# Minibinder variants against a bacterial SnoaL-like domain-containing protein

The target is a bacterial SnoaL-like domain-containing protein.

Target sequence: MLSQQEISDRFEIQDLVFHYADLVDSKNIKALRETVFTDDAHIDYSAMGGSVGNVDETLEFLQASLTNELFPASQHLNANVQVHLDGDTATGRVMCFNPMLMAIADGQKQMFFLGLWYVDEYRRTGSGWRISRRTEEKSWVFNTPDFMTL

Starting binder sequence: GEKLYRTSVELEVDPALVKNVVARAKDPEVEVPPVLQKLSGGRVRVYLFPYGIDPDAKEVEITVKLKDKDGNVLKERTKVFKVEDLELLSN

Here is the predicted structure of the unmutated complex.
Amino acid sequence: MLSQQEISDRFEIQDLVFHYADLVDSKNIKALRETVFTDDAHIDYSAMGGSVGNVDETLEFLQASLTNELFPASQHLNANVQVHLDGDTATGRVMCFNPMLMAIADGQKQMFFLGLWYVDEYRRTGSGWRISRRTEEKSWVFNTPDFMTL
Amino acid sequence: GEKLYRTSVELEVDPALVKNVVARAKDPEVEVPPVLQKLSGGRVRVYLFPYGIDPDAKEVEITVKLKDKDGNVLKERTKVFKVEDLELLSN
Repeated sequence: MLSQQEISDRFEIQDLVFHYADLVDSKNIKALRETVFTDDAHIDYSAMGGSVGNVDETLEFLQASLTNELFPASQHLNANVQVHLDGDTATGRVMCFNPMLMAIADGQKQMFFLGLWYVDEYRRTGSGWRISRRTEEKSWVFNTPDFMTL
Repeated sequence: GEKLYRTSVELEVDPALVKNVVARAKDPEVEVPPVLQKLSGGRVRVYLFPYGIDPDAKEVEITVKLKDKDGNVLKERTKVFKVEDLELLSN
């Protein structure tokens, strides 16, 4: 039986991974630092063609890449959230279904889809739960532009 | 909206070592979205999607940096593009 604290922790972590999706889909990348990641977080998005590094490097990549001009729309549907609590730390796996609309040529846009998992570590901080380590695992890609090899 | 363009540069580097790519335009200094394409023969191509170019500008200078897992710069390239040669993606 989960304790009241464990129930609260599971909901908070779920809200955290949903908040990440809201921020990236709304292009509010700067808010990730204060509300999503620990100061010392390590993020590896390379399985899906992204950056690897600390929070600064990750935000630099996301700010440059996730622009309204290049990606007019995106959705990160985080689901099937699996969490294992261990006091003030936790691990998780989060399934992500990720439709992306990309500008590609001569006023044309192309929708493509990514299937992936976020493999996470979480830490309880004075400001709530945060992601302390995140690695993407590729599941599948569909309809990516020819110049994009994922 | 602002005009969005596409261009690319190639850089000689072991693609397996490249973990981050960043690109910036000059005057004004703004980030340029990059997309890394790994190539055979120790090369990568970086597609670049500049936007917000001064409508009167005839050229844009873009610097690309490739970084390893520790943030060290493996390769850096600066190229000046004629705006008339850039592929327009959206207006």

Every structure and binding outcome here is a computed prediction, and none comes from a measurement.

## Phe49 to Gln

The binder's Phe49, on strand 4, rests against the target's Leu70, Met102 and Phe147. Putting Gln in its place loosens the starting design's predicted grip on the target. The variant has no reliable modelled pose, but a polar amide is probably a poor replacement for an aromatic ring among these hydrophobic side chains. Phe49 stays.

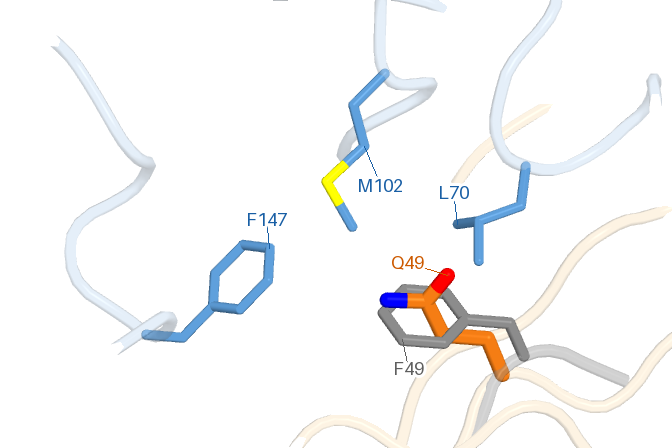
Phe49 to Gln, with the old side chain in gray, the new one in orange, and target Leu70, Met102 and Phe147 in blue. Throughout, dashed lines are the polar contacts of just the one model drawn; the description keeps to bonds found in a majority of the models.

## Ser90 to Val

The binder's Ser90, on strand 7, only grazes target Gly107. With Val here, computed affinity improves greatly over the starting design, and this becomes the best design so far.

Val90 lies against target Glu69, perhaps using the nonpolar stem of that side chain. Elsewhere, binder Lys19 gains a salt bridge to target Asp44, and binder Glu2 no longer sits close to the like charge of Glu69, although binder Asn20 loses a hydrogen bond. The benefit may partly reflect this wider adjustment.

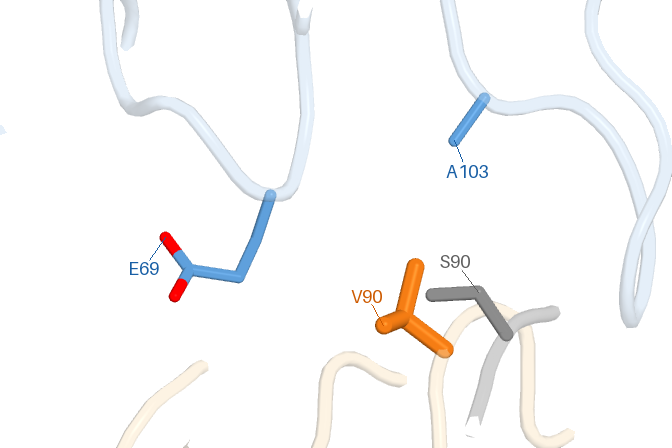
Ser90 to Val, with target Glu69 and Ala103.

## Arg6 to Phe

On binder strand 1, Arg6 makes glancing contact with target Ile104 and Phe147. With Phe substituted, the prediction is for much weaker binding than in the best design so far. No dependable pose emerges, so contacts cannot explain the loss, though a rigid ring may fit badly where a flexible chain can bend away. The substitution is dropped.

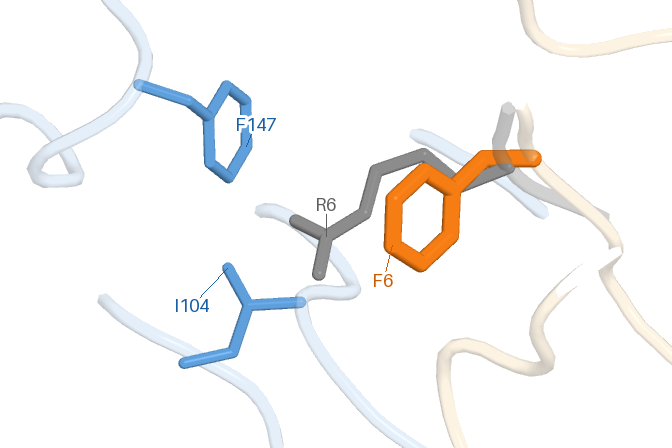
Arg6 to Phe, laid onto the earlier design's pose, with target Ile104 and Phe147.

## Lys19 to Ser

The binder's Lys19, on strand 2, forms a salt bridge with target Asp44 and touches Ser46. Changing it to Ser is predicted to strongly disfavor complex formation. Ser19 touches target Val52 instead, and binder Glu2 is again near target Glu69. A short, neutral side chain cannot supply the charge pair with Asp44, which probably contributes to the loss. Lys19 is retained.

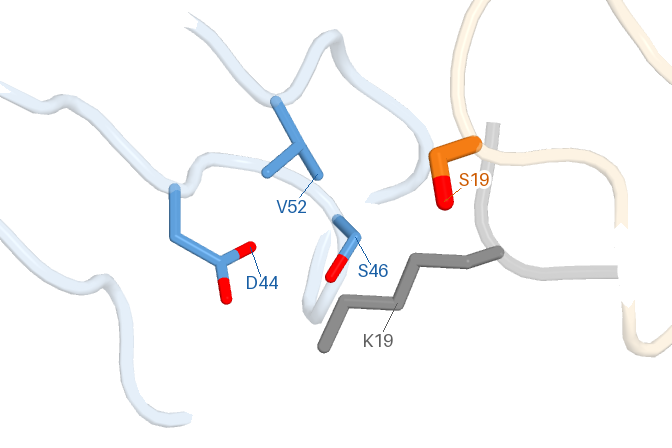
Lys19 to Ser, with target Asp44, Ser46 and Val52.

## Val35 to Met

Val35, on binder strand 3, contacts target Phe147 and Met148. The Met variant is modelled as engaging the target far more strongly than the best design so far, and it is carried forward.

Met35 keeps those partners and also reaches target Phe71 and Met102. Its longer, flexible chain seems to fill hydrophobic space that Val leaves open. Nearby, binder Gln37 gains a hydrogen bond to the backbone of target Asp146, and the backbone of binder Lys38 bonds to target Thr149.

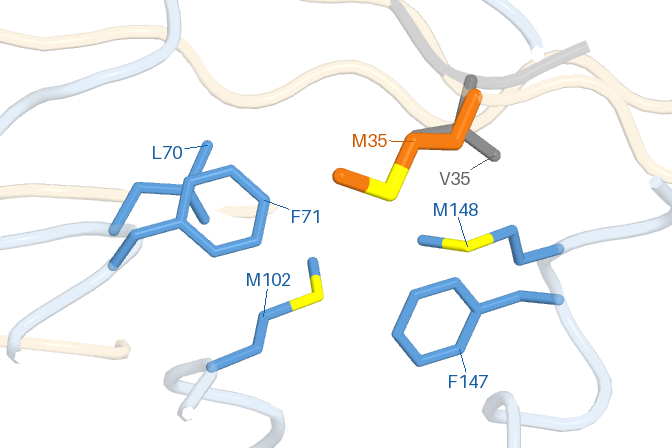
Val35 to Met, with target Leu70, Phe71, Met102, Phe147 and Met148.

## Asn20 to Glu and Glu31 to Leu

Binder Asn20, on strand 2, touches target Val52. Binder Glu31, on strand 3, lies against target Glu60, Phe61 and Ala64, hydrogen bonding to the Phe61 backbone while close to the like charge of Glu60. Together, Glu at 20 and Leu at 31 strengthen predicted binding, and both are kept.

Glu20 contacts target Ser51 and Val52 and hydrogen bonds to the Val52 backbone, while Leu31 rests on Ala64. Either the new bond or relief from repulsion could be responsible, as neither substitution is tested alone.

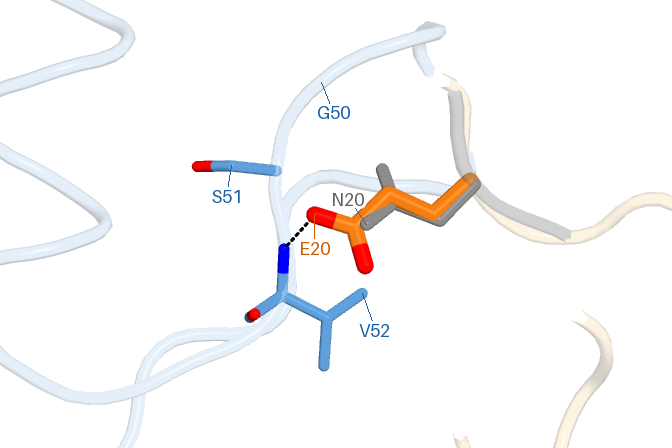
Asn20 to Glu, with target Gly50, Ser51 and Val52.

## Glu2 to Lys and Pro33 to Trp

Glu2, in a binder loop, scarcely reaches target Glu69, while Pro33 on binder strand 3 sits against target Ala64, Ser65 and Leu70. Adding Lys2 and Trp33 to the best design so far greatly loosens its predicted grip, and neither is kept. The variant cannot be placed with confidence. Trp may be too bulky against the target helix at Ala64 and Ser65, but its effect cannot be separated from the charge reversal.

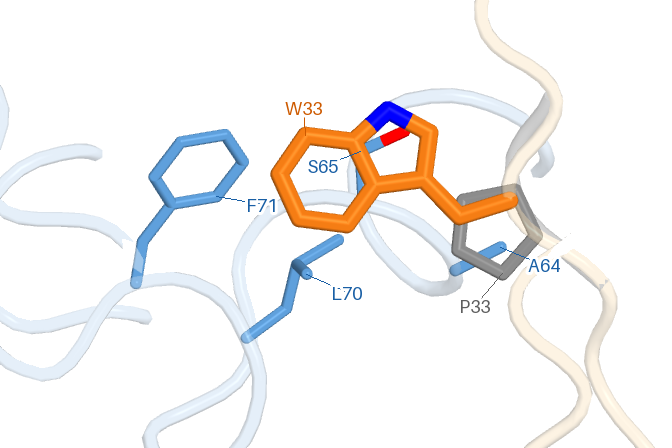
Pro33 to Trp, laid onto the earlier design's pose, with target Ala64, Ser65, Leu70 and Phe71.

## Leu4 to Tyr

The binder's Leu4, on strand 1, contacts target Glu69 and Leu70. The Tyr variant's computed affinity declines relative to the best design so far, so Leu4 stays.

Tyr4 preserves those contacts and adds hydrogen bonds to target Thr67 and the Ala64 backbone. The contacts therefore do not explain the decline. One possibility is that accommodating the ring and stripping water from its hydroxyl cost more than the bonds return.

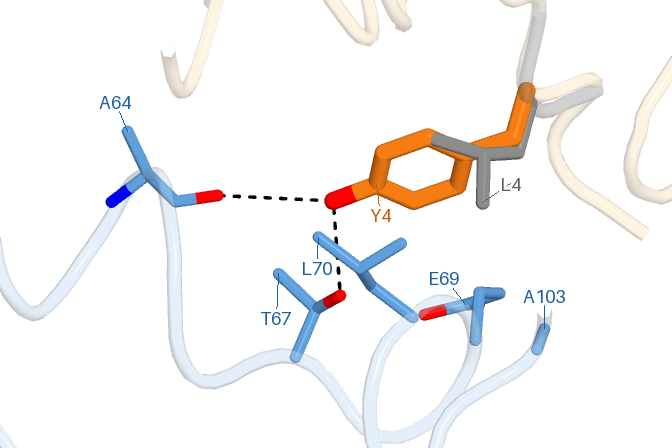
Leu4 to Tyr, with target Ala64, Thr67, Glu69, Leu70 and Ala103.

## Arg6 to Ile and Pro33 to Ala

Binder Arg6 now hydrogen bonds to the backbone of target Ile104, and binder Pro33 still meets target Ala64, Ser65 and Leu70. With Ile6 and Ala33, predicted binding improves on the best design so far, and both are carried forward.

Ile6 leans on target Phe147, and Ala33 touches Ser65. Ile may offer hydrophobic contact in a shape that fits better than Phe, while Ala stays small and frees the strand from proline's backbone restriction. The gain can only be assigned to the pair.

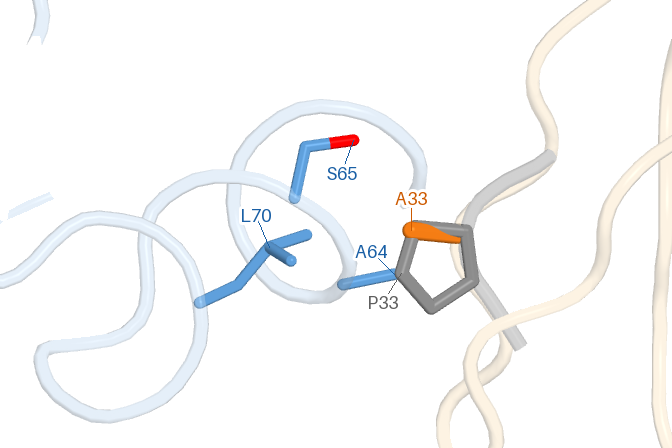
Pro33 to Ala, with target Ala64, Ser65 and Leu70.

## Arg24 to Lys

Arg24, on binder strand 2, forms a salt bridge with target Glu60. Substituting Lys is expected to leave complex formation essentially unaffected. Lys24 makes the same bridge, which suggests that either long, positive side chain serves here. The design keeps Arg24.

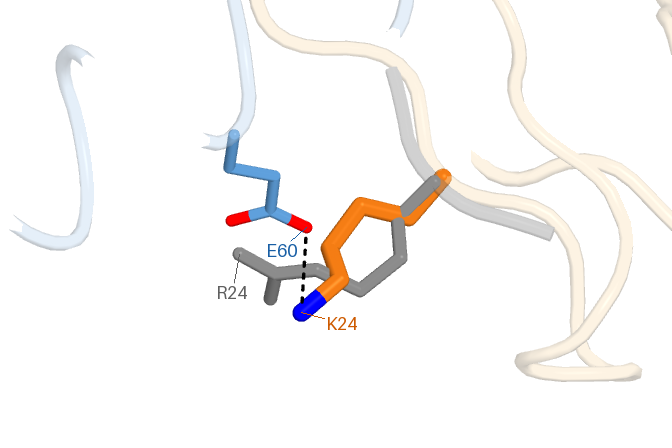
Arg24 to Lys, with target Glu60.

## Leu89 to Ile

The binder's Leu89, on strand 7, lies on target Ala103 and Ile104. In the prediction, the Ile variant engages the target about as strongly as the best design so far. Ile89 shifts its contact along the target strand to Ile104 and Ala105, apparently trading one nonpolar fit for a similar one. Leu89 remains.

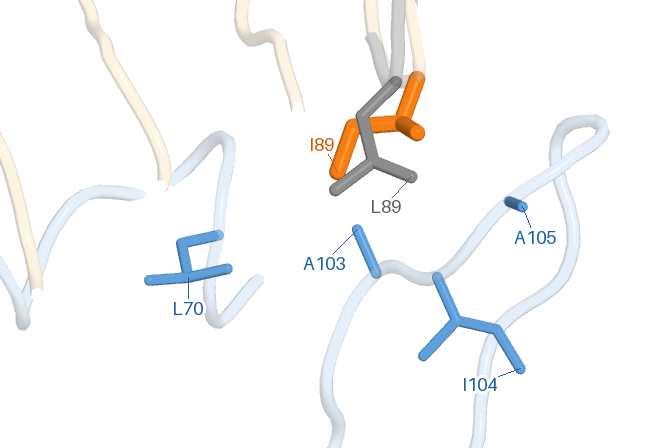
Leu89 to Ile, with target Leu70, Ala103, Ile104 and Ala105.

## Leu4 to Phe and Tyr51 to Gln

Binder Leu4 touches target Glu69 and Leu70. Tyr51, on binder strand 4, rests against target Thr67 and Glu69 and hydrogen bonds to the latter. Phe4 and Gln51 together sharply weaken predicted binding, and both are discarded.

Phe4 has the same partners as Leu. Gln51 keeps Thr67 and bonds to the backbone of target Ala64, but it loses Glu69, as does binder Val90. The earlier Tyr4 result suggests that a ring at position 4 is part of the problem, though either substitution could contribute.

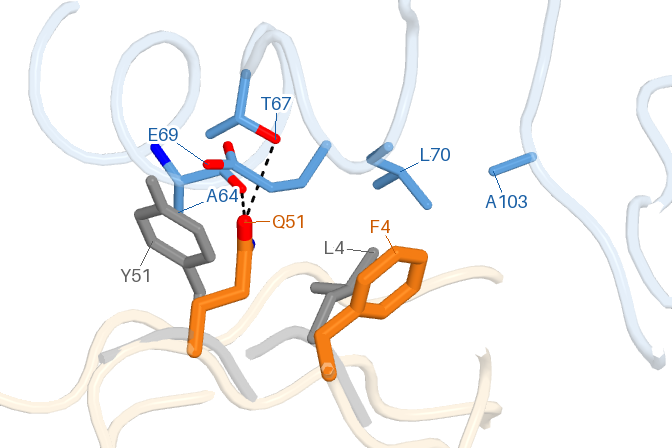
Tyr51 to Gln and Leu4 to Phe, with target Ala64, Thr67, Glu69, Leu70 and Ala103.

## Tyr51 to Val

Here binder Tyr51, which contacts target Thr67 and Glu69, is changed alone. Placing Val in the best design so far leaves its predicted grip about the same. Val51 still touches Glu69 but makes no hydrogen bond, so neither the ring nor its hydroxyl appears essential. Tyr51 is kept.

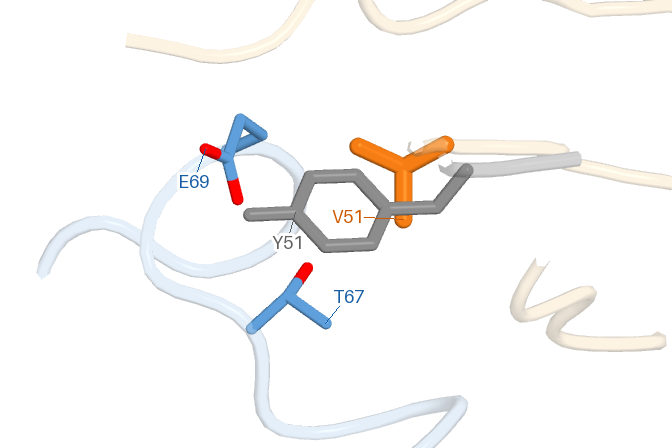
Tyr51 to Val, with target Thr67 and Glu69.

## Ala33 to Phe and Gln37 to Leu

On binder strand 3, Ala33 touches target Ser65, and Gln37 hydrogen bonds to the backbone of target Asp146. With Phe33 and Leu37, computed affinity falls far below that of the best design so far, and neither is adopted.

There is no trustworthy pose to inspect. Phe may crowd the target helix, as suspected for Trp, and Leu has no side-chain group to make Gln's hydrogen bond. Their separate effects are unknown.

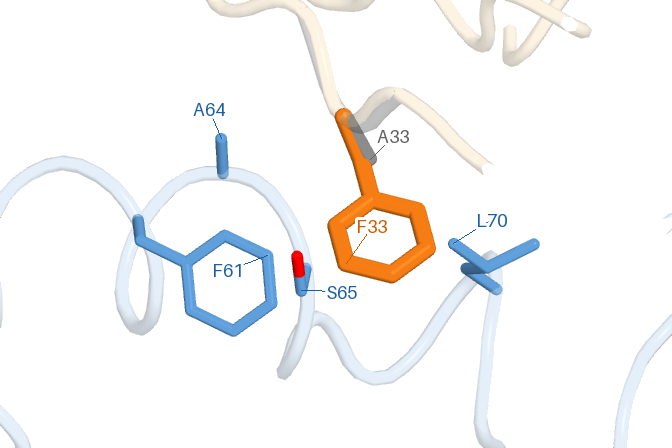
Ala33 to Phe, laid onto the earlier design's pose, with target Phe61, Ala64, Ser65 and Leu70.

## Glu2 to Arg

The binder's Glu2 only brushes target Glu69. Reversing its charge with Arg is predicted to make little difference to complex formation, and Glu2 stays. Arg2 is just as peripheral and forms no salt bridge. This points toward Trp33 as the likelier cause of the loss seen alongside Lys2, although Lys itself is not tested alone.

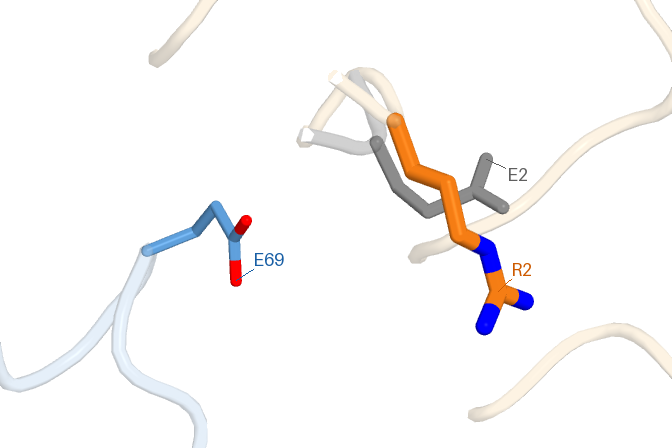
Glu2 to Arg, with target Glu69.

## Leu31 to Pro and Gln37 to Phe

Binder Leu31 sits on target Ala64, and binder Gln37 bonds to the backbone of target Asp146. The variant with Pro31 and Phe37 is modelled as engaging the target far less strongly than the best design so far, and it is set aside.

Pro31 still touches Ala64, while Phe37 lies against target Asp146 and Phe147 without the hydrogen bond. Losing that bond may matter, and proline may strain the strand, but the pairing leaves the cause open.

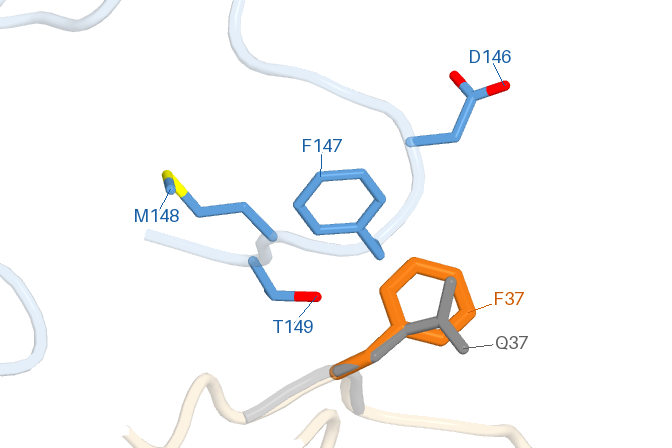
Gln37 to Phe, with target Asp146, Phe147, Met148 and Thr149.

## The resulting design

The best design overall combines Arg6 to Ile, Asn20 to Glu, Glu31 to Leu, Pro33 to Ala, Val35 to Met and Ser90 to Val. It is predicted to bind far better than the starting design, with a confidently modelled interface.

Final binder sequence: GEKLYITSVELEVDPALVKEVVARAKDPEVLVAPMLQKLSGGRVRVYLFPYGIDPDAKEVEITVKLKDKDGNVLKERTKVFKVEDLELLVN

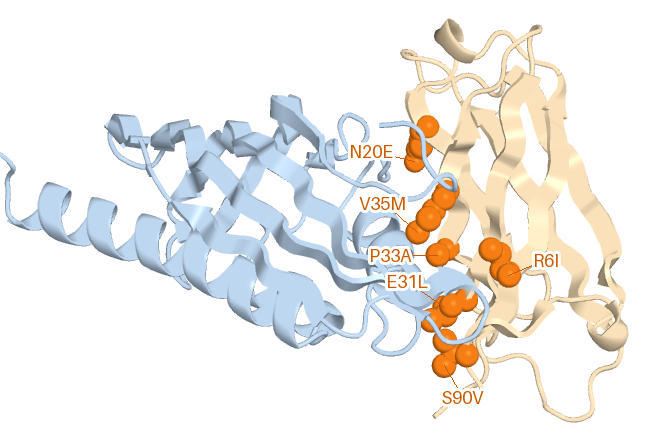
The whole final complex, with the target in pale blue, the binder in pale orange, and side chains that differ from the start as orange spheres.

## What this target wants from a binder

The predictions favor hydrophobic coverage of the target's Leu70, Phe71, Met102, Phe147 and Met148. The binder provides it through a long, flexible Met35 and an aromatic Phe49, supported by Leu4, Ile6 and Tyr47. Val is strongly preferred to Ser at binder position 90, beside target Glu69.

Around this patch, the favored designs pair binder Lys19 with target Asp44, and Arg or Lys at binder position 24 with target Glu60. Binder residues 36 to 38, including a polar Gln37, hydrogen bond to the target loop at Asp146 and Thr149. In the binder, Glu20 with Leu31 and Ile6 with a small Ala33 are favored as pairs, while positions 2, 51 and 89 tolerate Arg, Val and Ile respectively.

The predictions argue against Gln at binder position 49, Ser at 19, and aromatic rings at 4 or 6. Bulky rings at 33, Pro at 31 and hydrophobic replacements for Gln37 also look best avoided, though that evidence comes only from paired substitutions.